# Designing a minibinder against the quinol monooxygenase YgiN

The surface covered on the bacterial quinol monooxygenase YgiN lay where helices met β-strands. Phenylalanines, isoleucines and a methionine formed a hydrophobic patch there, bordered by charged side chains and exposed backbone. The binder was a helical miniprotein of 79 residues.

Target sequence: MITHRSRCGLVGMIVEYIRYRVPAERQAEFVPAYARAARALDAAPECEGYELSRCVEDPAAYVLRIRWTSAEGHLRGFRTGPHFPAFFREIRPYVNDIEEMRHYTPTEVTATP

Starting binder: SAMRARLEKIAKRIFRRVYKAYKANPRLSFAQKMRIASKLEMKEIRKIFGGGPKSPEAREAMAELNDFVGQLLFDYGKY

Co-folded model of the target and the binder:
């Protein structure tokens, strides 16, 4: 019995990873600054969620993982939308600390607890 | 200011150059793109001020140009 049609809710979803290396003298303010920037992500309907993590092996290294509804939602919605200026204002001091920023399409290899 | 507007135009040209390099080599990291941008920024500052960023005005212009280019690279999807 098929009681539910599969929807493409995850089709087109993009996961963005932004990797930072933050100098020690600036680390104390980095997470609070991202918390403020995250208010803009909370307000953006195209953002499915985010997570900022600090590397255990290298405390200067951080990675932000953001899930976007689609490449179009990210490229056309958020970055040109009303919430991007508020987001960028908070993270602007750290743009030169970015080592990598890339976008990924989820594969079928995934699991949710 | 007139200088700020000039720097914004320059930043857009630098961004387009870096983005073209990125399209030709998508393996470039963000840091590598910023290094390419920095070389182009220095070239433009030399044109404006007749030398490297030695005066306070030139150093301020260099910093502002780098900020504009950094923002464009961060928001590269607009292009």
């Amino acid at each position: 019995m098929i009681t539910h049609r599969s929807r493409c809710g995850l089709v087109g979803m993009i996961v963005e990873y932004i990797r930072y290396r933050v100098p020690a003298e600036r680390q104390a303010e980095f997470v609070p600054a991202y918390a403020r920037a995250a208010r803009a992500l909370d307000a953006a309907p195209e953002c499915e969620g985010y997570e900022l993590s600090r590397c255990v092996e290298d405390p200067a290294a951080y990675v932000l993982r953001i899930r976007w509804t689609s490449a179009e939602g990210h490229l056309r919605g958020f970055r040109t939308g009303p919430h991007f200026p508020a987001f960028f204002r908070e993270i602007r001091p750290y743009v030169n600390d970015i080592e990598e920023m890339r976008h990924y399409t989820p594969t079928e290899v995934t699991a949710t607890p | 200011s007139a200088m700020r507007a000039r720097l914004e135009k320059i930043a857009k040209r630098i961004f387009r150059r870096v983005y073209k390099a990125y399209k030709a080599n998508p393996r470039l990291s963000f840091a590598q793109k910023m290094r390419i941008a920095s070389k182009l920024e220095m070239k433009e500052i030399r044109k404006i001020f007749g030398g490297g960023p030695k005066s306070p005005e030139a150093r301020e212009a260099m910093a502002e140009l780098n900020d504009f280019v950094g923002q464009l690279l961060f928001d590269y999807g607009k292009y």

All structures and binding outcomes here were computed, not measured. Each design was made from the best one so far, the incumbent, and compared with it.

## 1. D75K

Asp75, on the binder's third helix, rested against the target's Phe84. With lysine in its place, predicted affinity rose sharply, and this design became the incumbent.

Lys75 kept that contact and also lay against the target's Arg79, hydrogen bonding to it through the binder backbone. Nearby, binder Tyr76, Lys78 and Tyr79 gained contacts with target Arg79, His103 and Ala71, respectively. The longer side chain probably helped seat the whole C-terminal end.

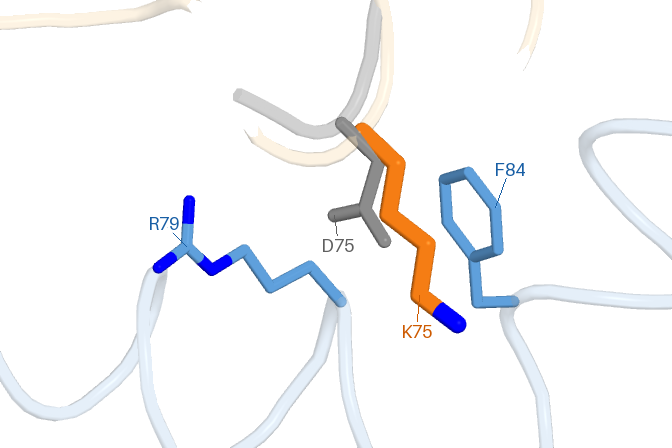
D75K, with the old side chain in gray, the new one in orange, and target residues Arg79 and Phe84 in blue. The close-ups each come from a single predicted structure, whose polar contacts are dashed; the text follows the consensus of the predictions, so the two can differ.

## 2. F74E

The binder's Phe74 reached from helix 3 in among the target's Ile18, Phe84, Phe87, Phe88, Ile91, Ile98 and Met101. Glutamate here greatly reduced predicted binding.

No reliable bound structure emerged. Burying a carboxylate among nonpolar side chains would mean stripping its water without offering it a partner, a likely penalty on top of losing the ring.

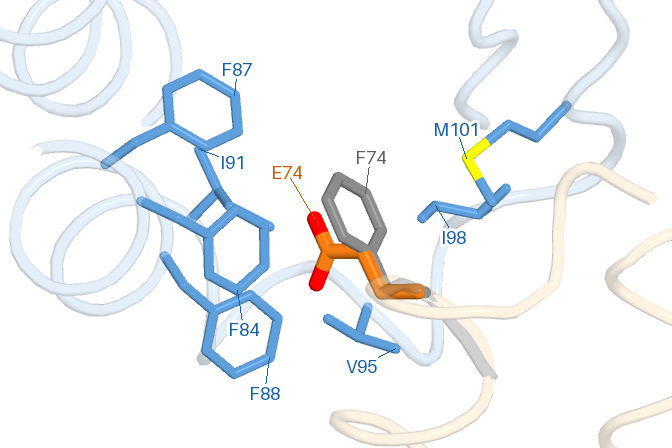
F74E laid onto the incumbent's pose, among target residues including Phe84, Phe87, Phe88 and Met101.

## 3. Y76R

Tyr76, near the end of binder helix 3, leaned on the target's Arg79. The arginine variant came out far behind in the prediction.

The binder could not be placed with confidence. An aromatic ring can lie favorably against arginine, so the edit plausibly exchanged an attraction for repulsion between like charges.

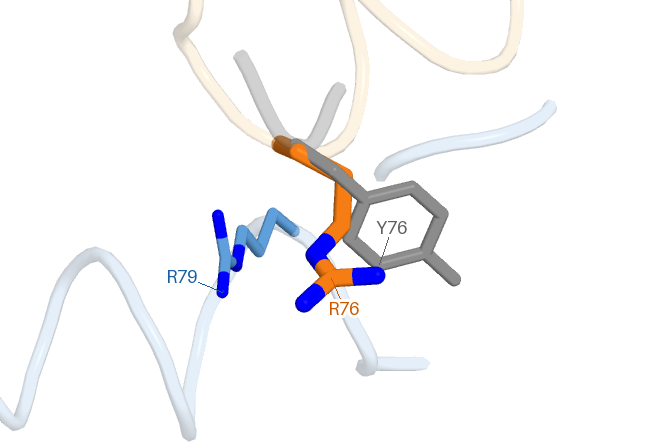
Y76R superimposed on the incumbent's pose, beside target Arg79.

## 4. L73V

Leu73 on binder helix 3 only grazed the target's Met101. Predicted affinity fell when it became valine.

Val73 made no persistent contact, and the binder shifted. The backbone of its Pro26–Leu28 loop let go of target Arg102, while that of Phe30 and Ala31 bonded to target Asn96, and Phe30 reached target Phe88. Valine is shorter and less comfortable in a helix, which may have altered the binder's internal packing.

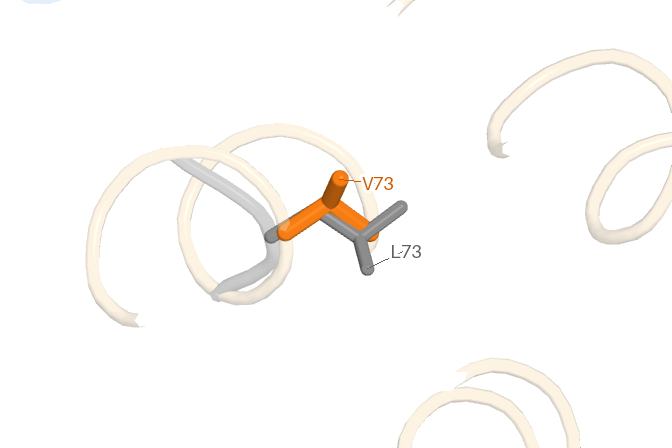
L73V, with the old binder laid onto the new pose and no target residue near enough to draw.

## 5. Q71E + Y79Q

Binder Gln71, on helix 3, touched target Phe88 and hydrogen bonded to Arg92, while the binder's terminal Tyr79 covered target Ala71, Leu75 and His103. The pair of edits left predicted binding essentially unchanged, and the incumbent stayed.

Glu71 kept the Phe88 contact and formed a salt bridge with Arg92, but Gln79 merely brushed target Arg79. Binder Pro26, Leu28 and Phe30 lost backbone hydrogen bonds to the target. Gains and losses may have cancelled, though neither edit was tested alone here.

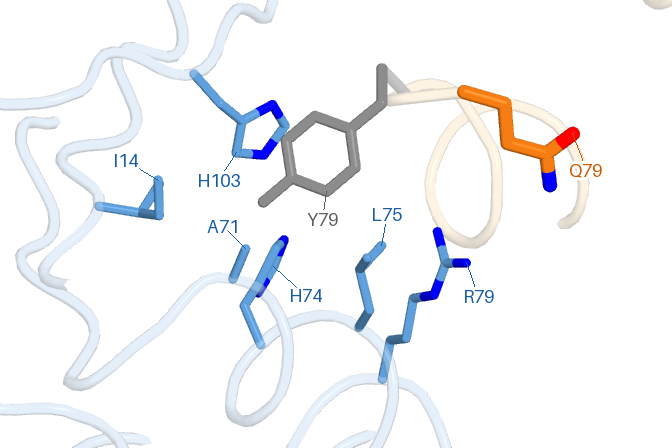
Y79Q, with surrounding target residues including Ala71, Leu75, Arg79 and His103.

## 6. Q71Y + F74Y

Tyrosine replaced both binder Gln71, which contacted target Phe88 and Arg92, and binder Phe74, which sat in the hydrophobic patch. Together the edits were predicted to destabilize the complex severely.

There was no trustworthy pose to inspect. A hydroxyl forced into the nonpolar pocket would be a reasonable explanation, but this design alone could not separate the two edits.

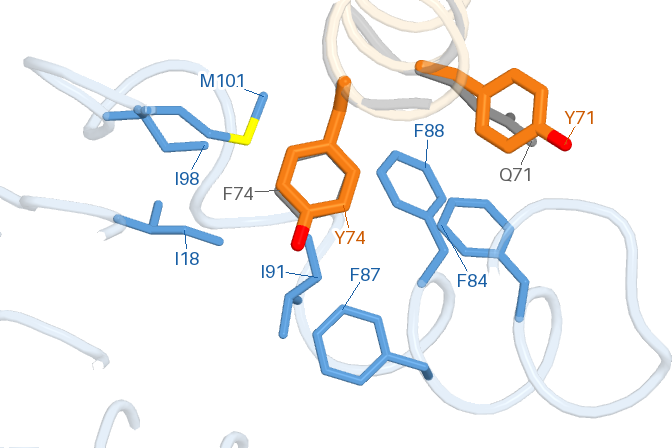
Q71Y + F74Y laid onto the incumbent's pose, with target residues including Ile18, Phe84, Phe87 and Phe88.

## 7. Y22M

Tyr22, on the binder's first helix, made only glancing contact with target Arg102. The predicted effect of methionine was strongly negative.

Met22 had no steady partner on the target. Backbone hydrogen bonds disappeared from binder Pro26 and Leu28 to target Arg102, and from binder Phe30 to target Glu99. The tyrosine may therefore have braced the following loop in its binding shape.

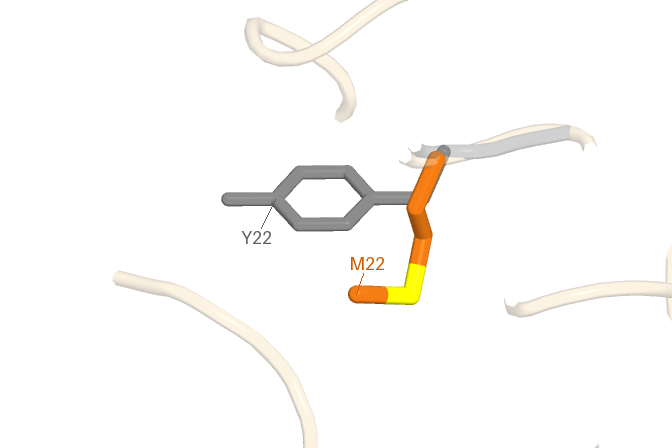
Y22M, with the old binder overlaid on the new pose and no target residue within drawing range.

## 8. S29T + Y79Q

The binder's loop residue Ser29 skimmed target Glu99, Glu100 and Arg102, and its Tyr79 lay on target Ala71, Leu75 and His103. Changing both reduced predicted binding.

Thr29 still skimmed Glu99 and Arg102, Gln79 only lightly met target Leu75 and Arg79, and binder Tyr76 came off Arg79. Lost aromatic packing may have contributed, but Y79Q was also part of the neutral fifth design, so threonine could share the responsibility.

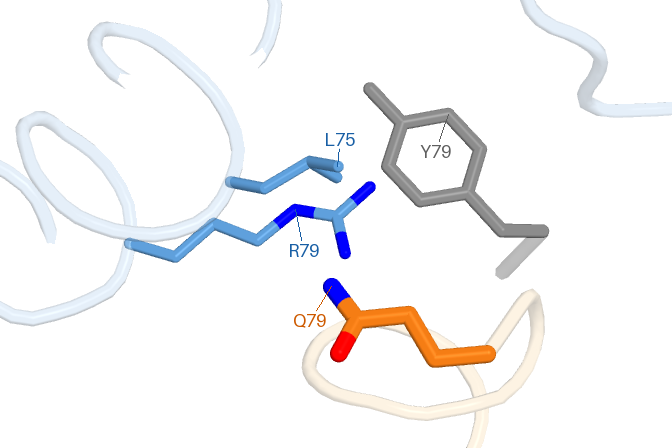
Y79Q near target Leu75 and Arg79, with the old binder laid onto the new pose.

## 9. R59K + Q71Y

On binder helix 3, Arg59 had no lasting target contact, whereas Gln71 met target Phe88 and Arg92. This design came out ahead in the prediction, and both edits were carried forward with D75K.

Lys59 remained clear of the target. Tyr71 lay against Phe88 without the bond to Arg92, and binder Leu28 and Phe30 lost backbone hydrogen bonds. Aromatic packing might have helped, but the contacts did not clearly explain the gain or assign it to either edit. Tolerance of Tyr71 here pointed to F74Y as the likelier problem in design 6.

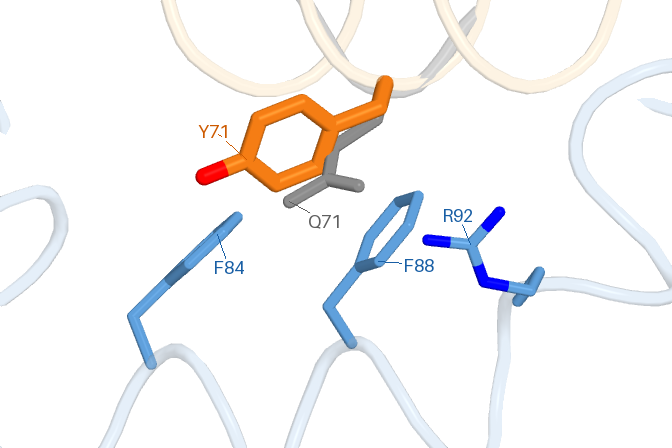
Q71Y beside target Phe84, Phe88 and Arg92.

## 10. Y71W

The binder's new Tyr71, resting on target Phe88, was enlarged to tryptophan. Predicted affinity fell steeply.

Trp71 spread across target Phe84, Pro85 and Phe88, and binder Asp67 gained contact with target Arg92, but binder Tyr79 left target Ala71. The bulky indole perhaps bought its local contacts at the expense of the fit farther along the helix.

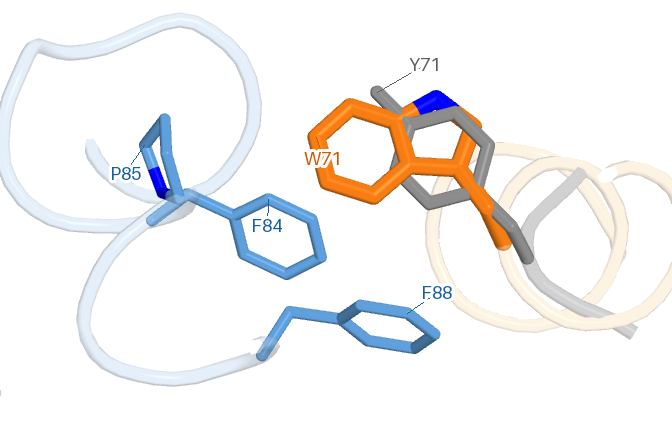
Y71W against target Phe84, Pro85 and Phe88.

## 11. F30I

Phe30, on binder helix 2, nestled against the target's Val95, Ile98, Glu100 and Met101. Isoleucine was predicted to destabilize the complex greatly.

The bound arrangement became uncertain. Hydrophobicity alone seemed insufficient, probably because a short, branched side chain could not fill the space occupied by a flat ring.

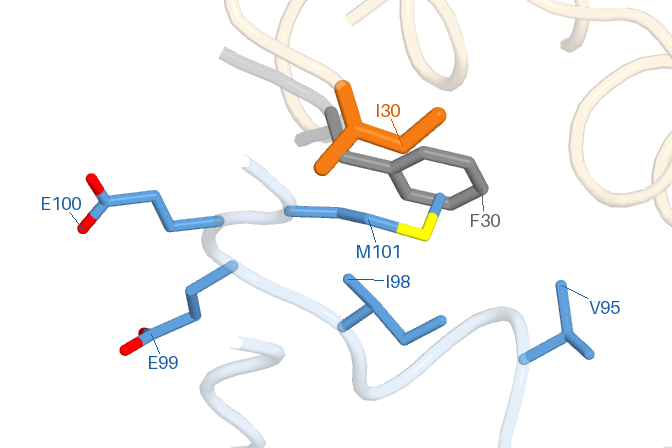
F30I with target Val95, Ile98, Glu99, Glu100 and Met101.

## 12. F30W

The same binder Phe30, with its contacts to target Val95, Ile98, Glu100 and Met101, next became tryptophan. The predicted effect was negative, though less so than with isoleucine.

Trp30 retained those partners and hydrogen bonded to the Val95 backbone. Binder Lys75 also bonded to the backbone of target Arg79, but binder Pro26 lost its bond to target Arg102. The larger ring apparently fitted, perhaps at some cost to the adjoining loop.

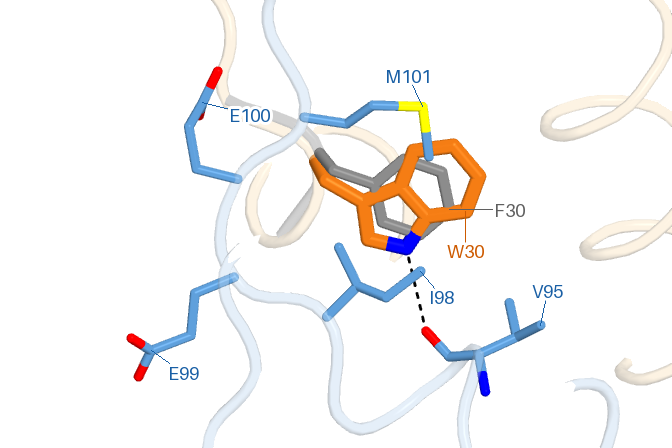
F30W beside target Val95 and the stretch from Ile98 to Met101.

## 13. Y71E

Glutamate replaced binder Tyr71, whose partner was target Phe88. Predicted affinity held about level, so the incumbent kept its tyrosine.

Glu71 still touched Phe88, and binder Phe30 regained its backbone bond to target Glu99. An aromatic ring thus seemed optional here, another reason for caution in crediting tyrosine for design 9.

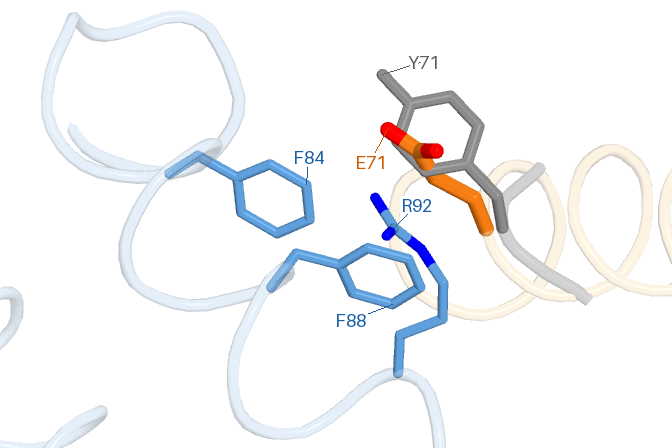
Y71E with target Phe84, Phe88 and Arg92.

## 14. K75R

In the incumbent, binder Lys75 lay along target Phe84. Arginine, carrying the same charge, came out behind in the prediction.

Arg75 kept Phe84 and added packing and hydrogen bonds with target Arg79. Elsewhere, binder Asp67 met target Arg92, while binder Pro26 lost its bond to target Arg102. The richer local contacts did not account for the result, although crowding two guanidinium groups together may have been costly.

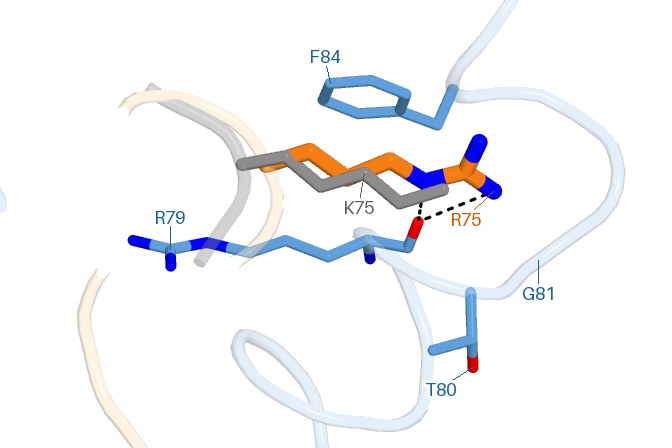
K75R near target Arg79, Thr80, Gly81 and Phe84.

## 15. R27D

Arg27, in the binder's loop, hydrogen bonded through its backbone to target Arg102. Predicted binding was reduced with aspartate there.

Asp27 preserved that bond, but neighboring Pro26 lost its own. Although an acid near an arginine looks attractive, this contact depended on the backbone, so loop shape probably mattered more than complementary charge.

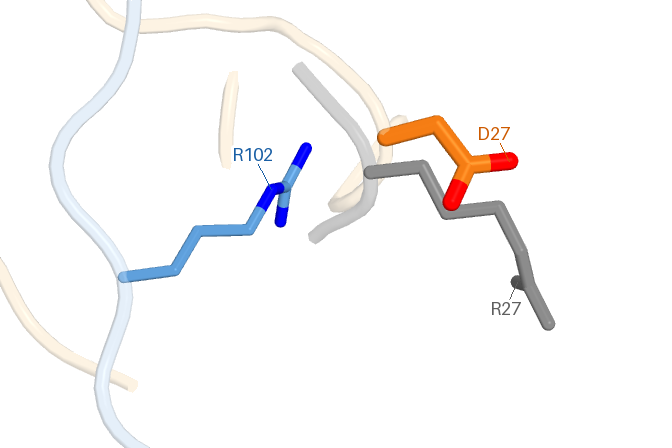
R27D next to target Arg102.

## 16. N66Q + Y79H

Binder Asn66, on helix 3, hydrogen bonded to target Asn96, and binder Tyr79 sat against target Ala71, Leu75 and His103. With both replaced, predicted affinity dropped far below the incumbent's.

No dependable pose was obtained. Glutamine may have been too long for the hydrogen bond, or histidine too small and polar for the tyrosine's site, but their effects could not be disentangled.

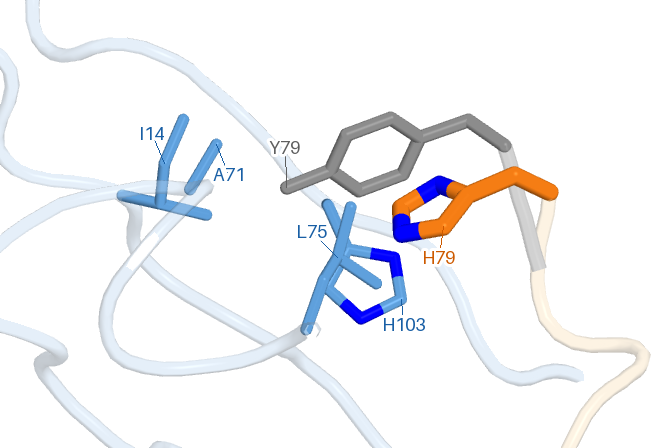
Y79H laid onto the incumbent's pose, with target Ile14, Ala71, Leu75 and His103.

## 17. K78T

Lys78, in the binder's tail, formed a salt bridge with target Glu16 and touched target Leu75 and His103. Threonine improved predicted binding, and the edit was kept.

Thr78 gave up the salt bridge, hydrogen bonded to target Arg79 and settled against target Met101 and His103. Binder Tyr79 gained packing and a hydrogen bond with target His74, and binder Leu28 recovered its bond to target Arg102. The compact side chain probably let the tail fit more closely.

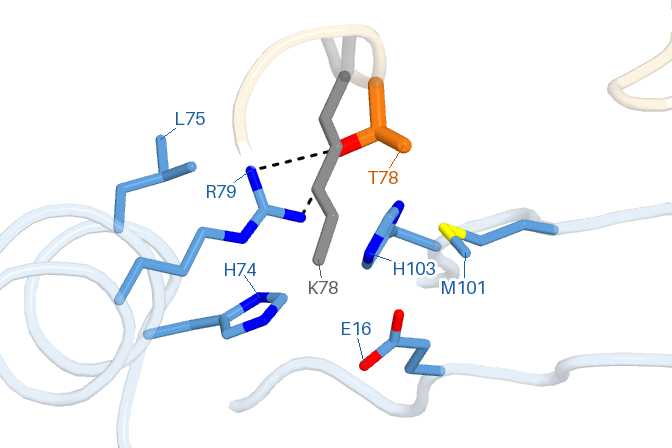
K78T among target Glu16, His74, Leu75, Arg79, Met101 and His103.

## The final design

Design 17 was the best overall, combining R59K + Q71Y + D75K + K78T. Its interface was modelled with confidence, and its predicted affinity stood far above that of the starting binder.

Final binder: SAMRARLEKIAKRIFRRVYKAYKANPRLSFAQKMRIASKLEMKEIRKIFGGGPKSPEAKEAMAELNDFVGYLLFKYGTY

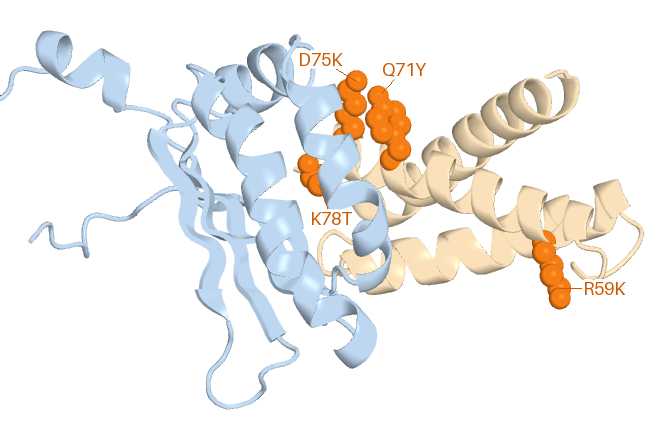
The whole final complex, with the target in pale blue, the binder in pale orange, and side chains that differ from the start as orange spheres.

## What this target wants from a binder

The predictions favored two phenylalanine anchors on the binder: Phe74 in the hydrophobic patch, and Phe30 against target Val95, Ile98, Glu100 and Met101. Alongside them, the binder's Pro26–Leu28 backbone held target Arg102, its Ala31 paired with target Glu99, and its Asn66 bonded to target Asn96.

At the binder's C-terminal end, the preference was for lysine over aspartate or arginine at 75, tyrosine over arginine at 76, and compact, polar threonine at 78. Tyrosine looked useful at 79, though it was only replaced in paired edits. Position 71 accepted tyrosine or glutamate.

The predictions argued against charge, and probably a hydroxyl, at binder position 74, against isoleucine at 30, and against tryptophan at 30 or 71. They also favored retaining binder Tyr22, Arg27 and Leu73, whose side chains did little at the interface but whose replacements each cost backbone bonding to the target's Arg102.